Q: What chemical problem does this site on a bacterial DUF4145 domain-containing protein pose for a nanobody?

A: It is a mostly helical surface where acidic and basic side chains sit beside nonpolar patches. A binder must cover those patches while accommodating the charged and polar groups around them. All structures and binding outcomes here are computed, not measured.

Q: The target sequence is: MDQETVRIFPAPQDVSEDLPERARAYLDQAISSLSAPAGAVMLAASAVDSMLKAKNLTSGGLYARIDEAAKAHLITAEMAQWAHDVRLDANDQRHADDSAPLPDEAQARKCVEFALALGQFMFVLPARVQRGIKSAQGAT

The starting nanobody is: QVQLQESGGGLVQPGGSLRLSCAASGSISSFLSVGWYRQPPGKQREWVATIFDDGLIPYADSVKGRFAISRDNAKNTVYLQMNDLKPEDTAVYYCNALSGRKRSWGQGTQVTVSS

Computed backbone of the complex, before any changes:
């Protein structure tokens, strides 16, 4: 039985301390803002942008930098495809045509889910692995 | 420890306006974000609007187009301009600041919208 969805819905989310400070701030607010889906998508994209910048991926658009992250083995090719599929285009949200449809809550949840997973993969899991390596080598 | 003081609440008729202030004890230029939340009578606290240090300003859907958040770094104050107020905007309004990984809350200011 998957209990995760019920616990996450009613509670504020506390994202990992291993994330870069700015990315954490955006992601915290995105989780709190799901009832305002356009804002939540913008915040999720801003969190992703901040994560990429923290890995020195600063050149080009958001998706170009995601593709560079995959080429650099910071994420998998499947994660890069996932980013394209959830449409994390912060420029569209910030400069959207007035006639363009706004994202709904389901789209916002998918964007937040991707941003959380990216943070886990790029920062949290590597930090856990590094701590595990150091613990195994602790007598040196 | 940053201290925050809200002010500007009061009683207003539907369709009226108020400007709330959140004054900080330190420089607000060091904050990653300052947000406004509200707690309606008998309900849970809900998010209203946030201003980030890079100028990103998300709003809750229920207030978008009616409320505007802004800041004045020289006065170490963040404002919430509330226009076209409705009875459902009645709440205690709180400001909240994020500095580093530490979040600070003000004590709140009451806004009442009634005829």
């Amino acid at each position: 039985m998957d209990q995760e969805t019920v616990r996450i819905f009613p509670a504020p989310q506390d994202v990992s301390e291993d994330l870069p400070e700015r990315a954490r701030a955006y992601l915290d607010q995105a989780i709190s803002s799901l009832s305002a889906p356009a804002g939540a998508v913008m915040l999720a994209a801003s969190a992703v942008d901040s994560m990429l910048k923290a890995k020195n991926l600063t050149s080009g658009g958001l998706y170009a930098r995601i593709d560079e992250a995959a080429k650099a083995h910071l994420i998998t090719a499947e994660m890069a495809q996932w980013a394209h599929d959830v449409r994390l285009d912060a420029n569209d949200q910030r400069h959207a045509d007035d006639s363009a449809p706004l994202p709904d809550e389901a789209q916002a949840r998918k964007c937040v889910e991707f941003a959380l997973a990216l943070g886990q993969f790029m920062f949290v899991l590597p930090a856990r692995v590094q701590r595990g390596i150091k613990s195994a080598q602790g007598a040196t | 420890q940053v201290q925050l003081q809200e002010s500007g609440g009061g009683l207003v008729q539907p369709g009226g306006s108020l400007r709330l202030s959140c004054a900080a004890s330190g420089s607000i230029s060091s904050f990653l974000s300052v947000g406004w939340y509200r707690q309606p009578p008998g309900k849970q606290r809900e998010w209203v609007a946030t201003i980030f240090d890079d100028g990103l300003i998300p709003y809750a859907d229920s207030v978008k187009g009616r409320f505007a958040i802004s800041r004045d770094n020289a006065k170490n104050t963040v404002y919430l301009q509330m226009n076209d107020l409705k009875p459902e905007d009645t709440a205690v309004y709180y400001c909240n600041a994020l500095s580093g990984r530490k979040r600070s809350w003000g004590q709140g200011t009451q806004v009442t919208v009634s005829s």

With each chain numbered sequentially rather than by an antibody scheme, how do they meet?

A: In CDR2, the binder's F52 lies against the target's A25, Y26, Q29 and L43, flanked by polar contacts. CDR1 reaches the target's E21, CDR3 extends toward its E17, and framework W47 rests on its Q29, S33 and A36. Each mutant is built on the best nanobody so far, the incumbent, and compared with it.

Q: What is the predicted binding outcome of T50->K/D53->K/G100->P?

A: A large reduction. In the incumbent, T50 hydrogen-bonds to the target's Q29, D53 forms a salt bridge with its R22, and G100 grazes its E21. The mutant has no reliable pose, so its contacts are unknown. Lysine at 53 could repel R22, and proline could constrain CDR3.

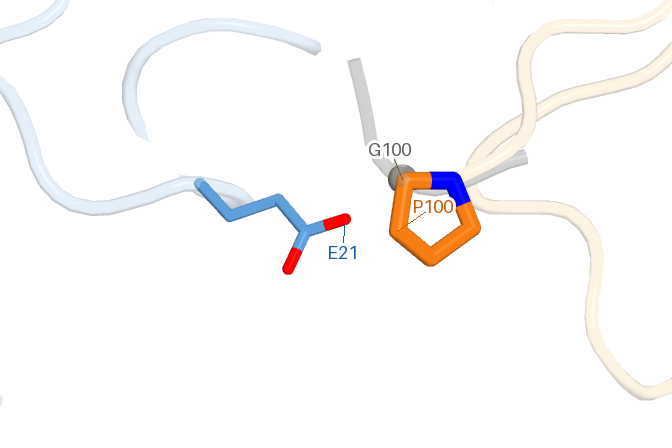
G100->P overlaid on the incumbent's pose near target E21, with the old residue gray, the new one orange and the target blue. The close-ups each come from a single predicted structure, whose polar contacts are dashed; the discussion ignores those that don't recur across predictions.

Q: Is the nanobody predicted to bind better with F52->Y/G100->S?

A: No, worse. Tyrosine adds a hydroxyl to the ring lying against the target's Y26 and L43, while serine reduces backbone freedom near its E21. Without a dependable pose, neither can be singled out.

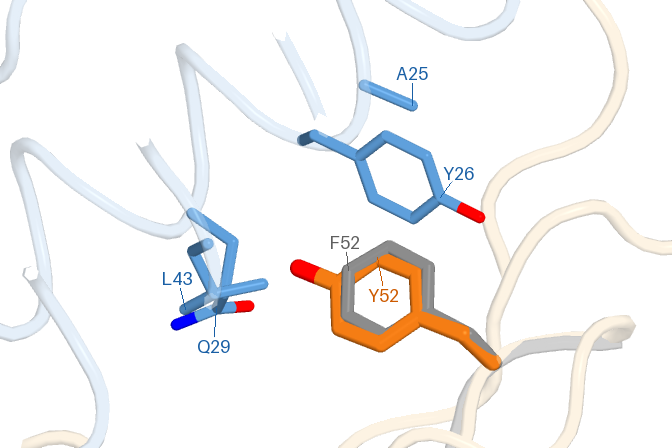
F52->Y overlaid on the incumbent's pose, with target A25, Y26, Q29 and L43.

Q: Does F52->Y/D54->Y/G100->D weaken the predicted hold?

A: Yes, greatly, and the placement is uncertain. Alongside the added hydroxyl at 52, a bulky ring replaces D54, which hydrogen-bonds to the target's Y26. Aspartate at 100 might also bring negative charge too near the target's E21.

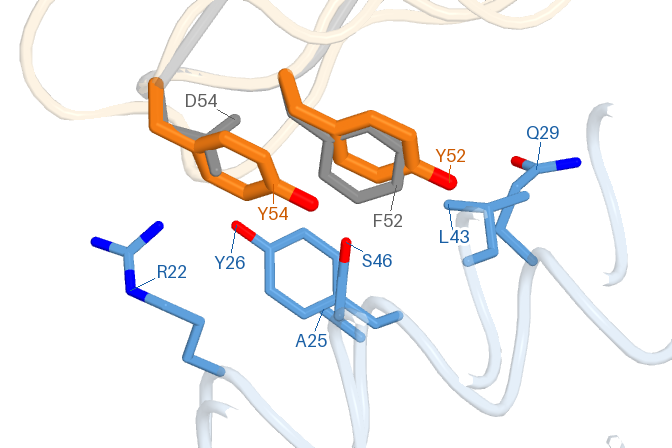
F52->Y/D54->Y overlaid on the incumbent's pose, with target R22, Y26, Q29 and L43.

Q: What outcome is computed for L32->P/L98->I/R101->Q?

A: Reduced binding, with no trustworthy pose. The incumbent's L32 touches the target's E21, L98 covers its A25, and R101 hydrogen-bonds to the backbone of its E17 and L19. Glutamine removes a positive charge near the target's R24, but may not reach those backbone groups. Proline and isoleucine could also reshape their loops.

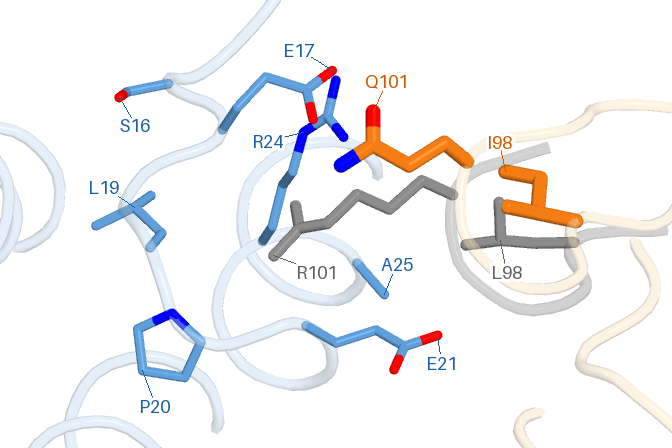
R101->Q/L98->I overlaid on the incumbent's pose, with target E17, L19, R24 and A25.

Q: Is binding expected to improve with L32->D/D54->L?

A: No, it is far worse. No pose is convincing, but the old contacts suggest mismatches. Aspartate at 32 in CDR1 would face the target's acidic E21, and leucine at 54 cannot hydrogen-bond to its Y26.

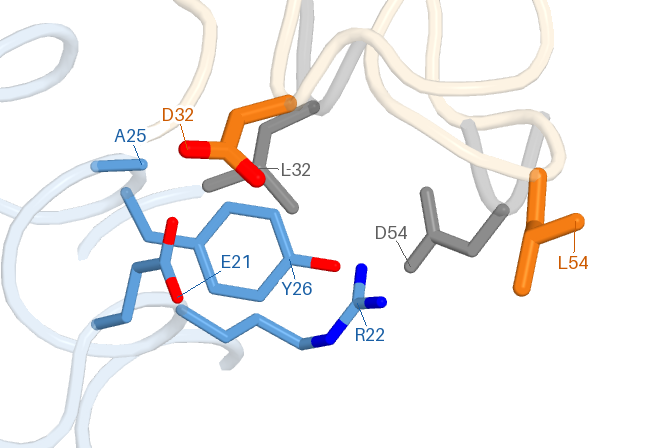
D54->L/L32->D overlaid on the incumbent's pose, with target E21, R22, A25 and Y26.

Q: Does D54->I/L56->I loosen the modelled grip?

A: Yes, sharply, leaving the pose unresolved. Isoleucine at 54 again lacks a polar group for the target's Y26. At 56, it branches closer to the backbone than leucine does, which may spoil the fit against the target's L43.

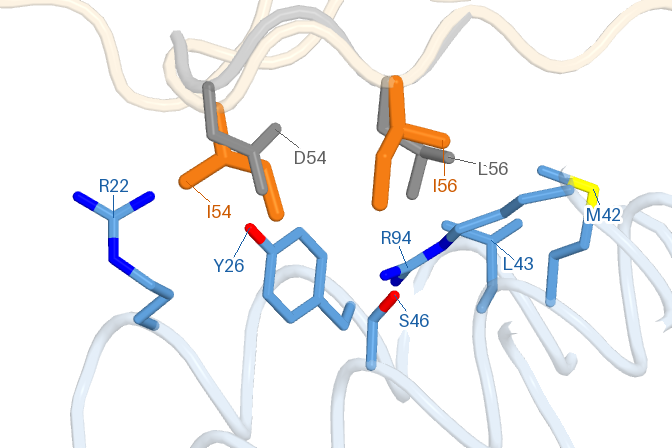
L56->I/D54->I overlaid on the incumbent's pose, with target Y26, M42 and L43.

Q: What is the predicted effect of D53->Q/D54->V?

A: A large reduction in binding, without a reliable pose. Glutamine cannot keep D53's salt bridge to the target's R22, and valine cannot keep D54's hydrogen bond to its Y26. Removing both acids plausibly leaves this edge poorly anchored.

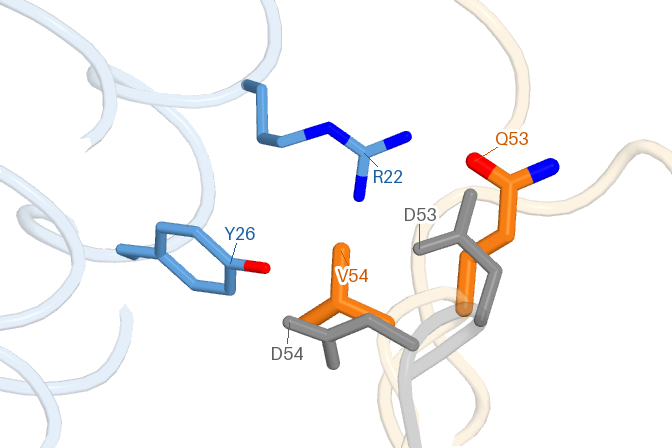
D54->V/D53->Q overlaid on the incumbent's pose, with target R22 and Y26.

Q: Does F52->Y/G100->Y give better computed binding?

A: No, far worse, and the placement is doubtful. The change at 52, facing the target's Y26 and L43, matches the earlier mutant carrying S100. The steeper fall here suggests that a ring at 100, near the target's E21, is harder to accommodate than serine.

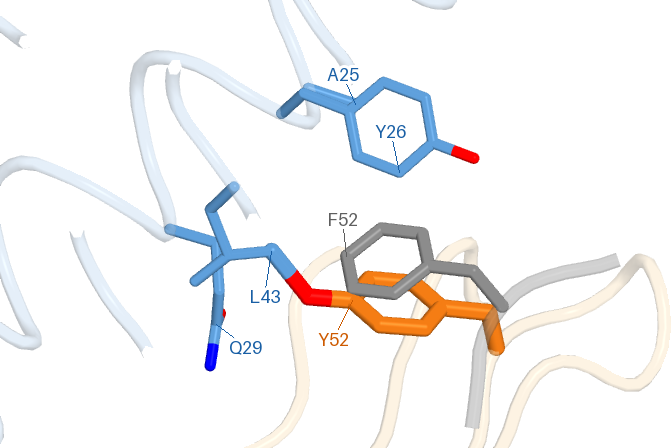
F52->Y with target A25, Y26, Q29 and L43.

Q: Is G100->D/R103->P predicted to reduce the hold?

A: Yes, by a lot, with no settled pose. R103 has no persistent target contact in the incumbent, but proline there could distort CDR3. Aspartate at 100 again risks repelling the target's E21.

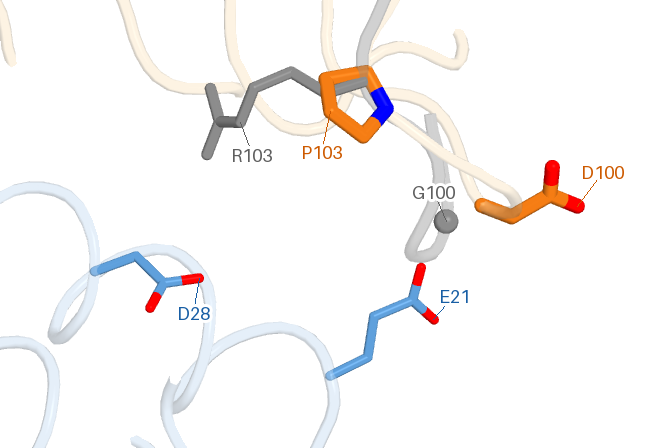
R103->P/G100->D overlaid on the incumbent's pose, with target E21 and D28.

Q: How does modelled binding respond to F52->L/D54->E?

A: It drops steeply. Leucine offers a smaller nonpolar surface to the target's Y26 and L43. Glutamate keeps D54's charge, but its extra length could misplace the hydrogen bond to Y26. The pose is too uncertain to separate these possibilities.

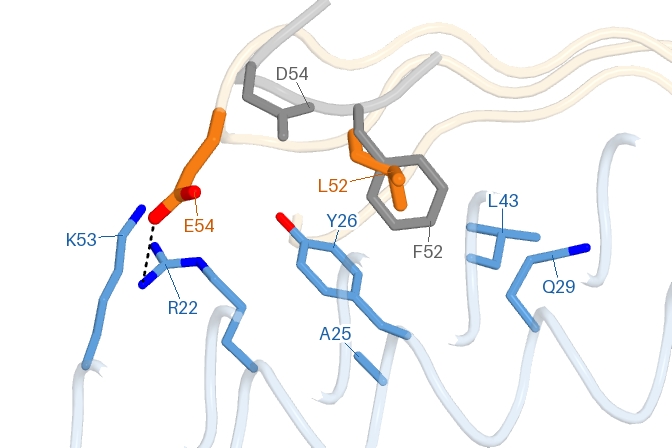
F52->L/D54->E with target R22, Y26, Q29 and L43.

Q: Is predicted binding better with F52->Y/S99->K?

A: Yes, better, and this becomes the incumbent. Y52 keeps the target's Y26 and L43 but leaves A25 and Q29. The binder's D54 gains a salt bridge to R22 and L32 reaches A25, while T50 loses its hydrogen bond to Q29 and L98 eases off A25. Like the serine before it, K99 makes no lasting contact, so its role is unexplained. Tyrosine at 52 is tolerated here, which casts suspicion on the G100 mutations that accompanied it earlier.

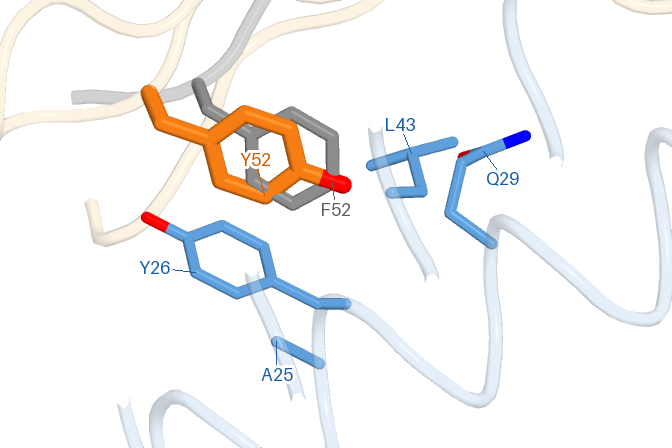
F52->Y with target A25, Y26, Q29 and L43.

Q: Does F31->L/R101->Y weaken the computed hold?

A: Yes, greatly. The incumbent's R101 lies against the target's E17 and the like-charged R24, so tyrosine would remove both a possible attraction and a possible repulsion. F31 has no regular target contact, though it may support CDR1. With no credible pose, the cause stays open.

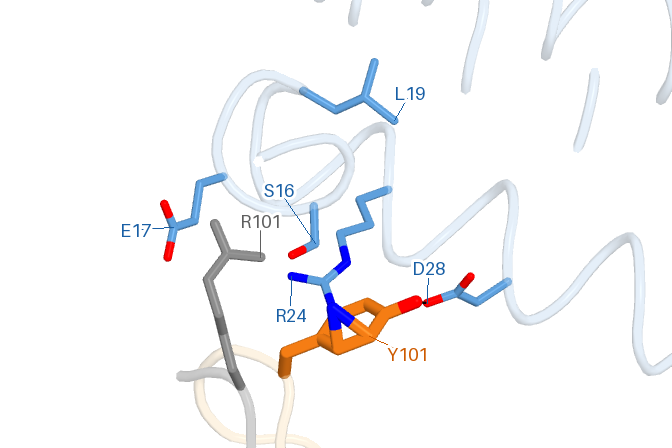
R101->Y with target S16, E17, L19, R24 and D28.

Q: What binding outcome is expected from L98->Y/R101->Y?

A: A reduction, with a shifted pose. Where L98 only brushes the target's A25, Y98 covers it and hydrogen-bonds to R24. Y101 extends the old contact with E17 and R24 to P20 and E21, and hydrogen-bonds to the backbone of L19 and E21. The binder's T50 regains its bond to Q29, but framework D61 loses hydrogen bonds to the backbone of the target's A38 and G39. That loss may offset the gains, though the contacts do not clearly explain the result.

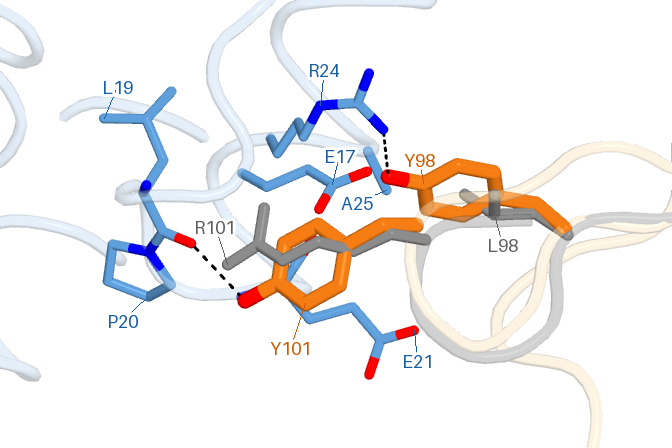
R101->Y/L98->Y with target E17, P20, E21, R24 and A25, the incumbent overlaid on the mutant's pose.

Q: Does the modelled nanobody bind better with Y52->L/D54->N/R101->Y?

A: Yes, better, and all three join K99 in the new incumbent. The pose shifts, and L52 adds the target's Q29 to Y26 and L43. N54 still touches Y26 but gives up D54's hydrogen bond to it and salt bridge to R22. The binder's D53 now bonds to Y26, and T50 to Q29. Y101 lies across the target's E17, E21 and R24 without arginine's positive charge, and hydrogen-bonds to the backbone of E17, L19 and E21.

There are losses too: the binder's Y37, L56 and D61 let go of Q29, Y26 and A38, respectively. Since L52 and Y101 also appear in poorer mutants, the gain seems to depend on the combination.

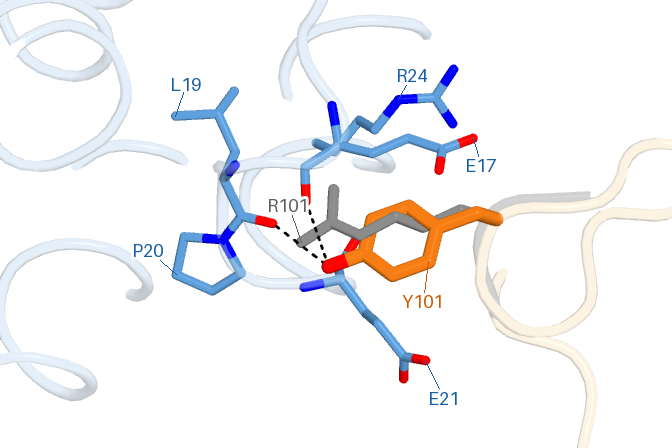
R101->Y with target E17, L19, E21 and R24, the earlier binder overlaid on the mutant's pose.

Q: Does L52->P/Y101->F/R103->N lessen the predicted hold?

A: Yes, severely, and no pose is dependable. Proline could bend CDR2 where L52 meets the target's Y26, Q29 and L43. Phenylalanine lacks the hydroxyl that Y101 can offer the target's backbone, and asparagine cannot keep the salt bridge R103 now makes with its D28.

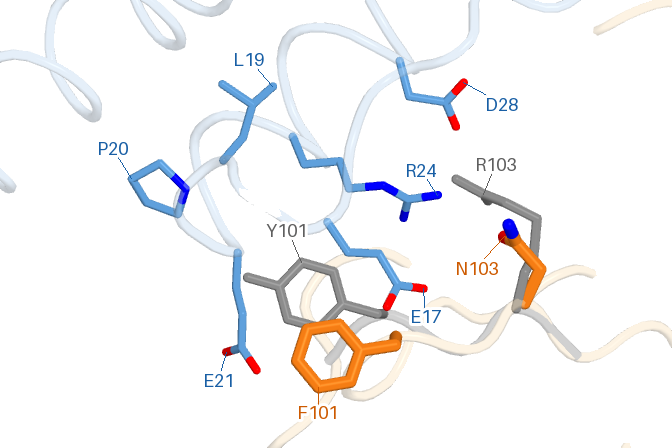
Y101->F/R103->N overlaid on the incumbent's pose, with target E17, L19, E21 and D28.

Q: What is the computed binding outcome of P58->V/L98->Y?

A: An improvement, and both mutations are kept. V58 retains proline's contact with the target's L43 and adds G39, while Y98 covers A25 as leucine does. The binder's G100 and Y101 gain hydrogen bonds from their backbones to E21, and L32 reaches R22, although L52 leaves Q29 and N54 leaves Y26. Valine may fit the nonpolar patch more closely and tyrosine may help seat CDR3, but neither is isolated.

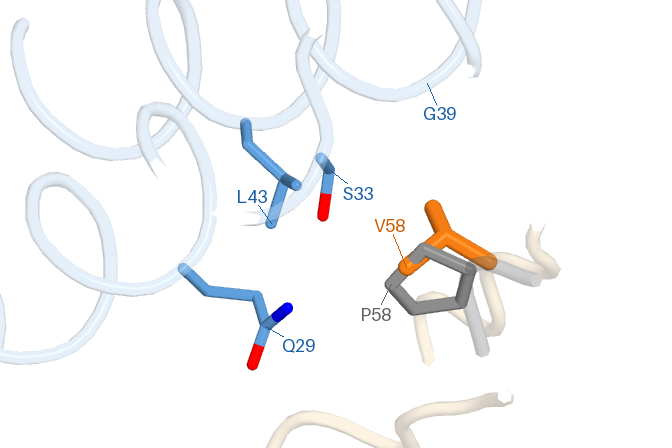
P58->V with target Q29, S33, G39 and L43.

Q: Which design is best overall?

A: The one carrying F52->L/D54->N/P58->V/L98->Y/S99->K/R101->Y, which has a confidently modelled interface and far better predicted binding than the start.

Its sequence is: QVQLQESGGGLVQPGGSLRLSCAASGSISSFLSVGWYRQPPGKQREWVATILDNGLIVYADSVKGRFAISRDNAKNTVYLQMNDLKPEDTAVYYCNAYKGYKRSWGQGTQVTVSS

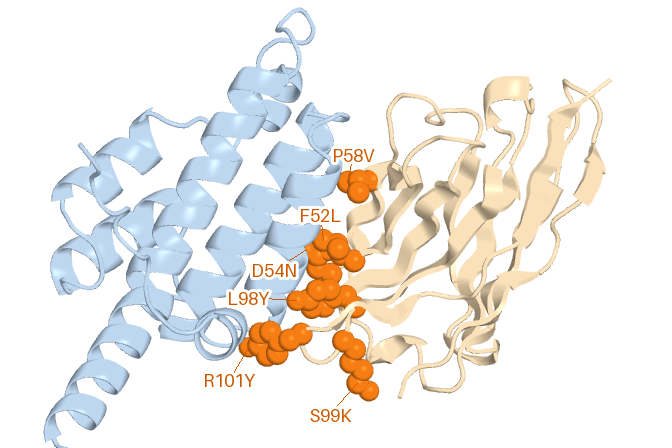
The final complex, with the target pale blue, the binder pale orange and side chains that differ from the start as orange spheres.

Q: What does this target want from a binder?

A: The predictions favor nonpolar side chains at binder positions 52, 56 and 58 around the target's L43, with L32 against its E21, R22 and A25. Framework W47 and D61 cover the region around its A36. Polar anchoring comes from T50 bonding to the target's Q29, and from D53 pairing with its R22 and Y26. In CDR3, the favored arrangement has Y98 over the target's A25, G100 bonding to E21, and Y101 along the stretch from E17 to R24, though both tyrosines depend on context.

The predictions favor keeping G100 and D53, and a short polar residue at 54. They disfavor hydrophobic or longer side chains at 54, an acid facing the target's E21, and new prolines in the binding loops. Every mutant combines mutations, so these preferences are inferences from combinations.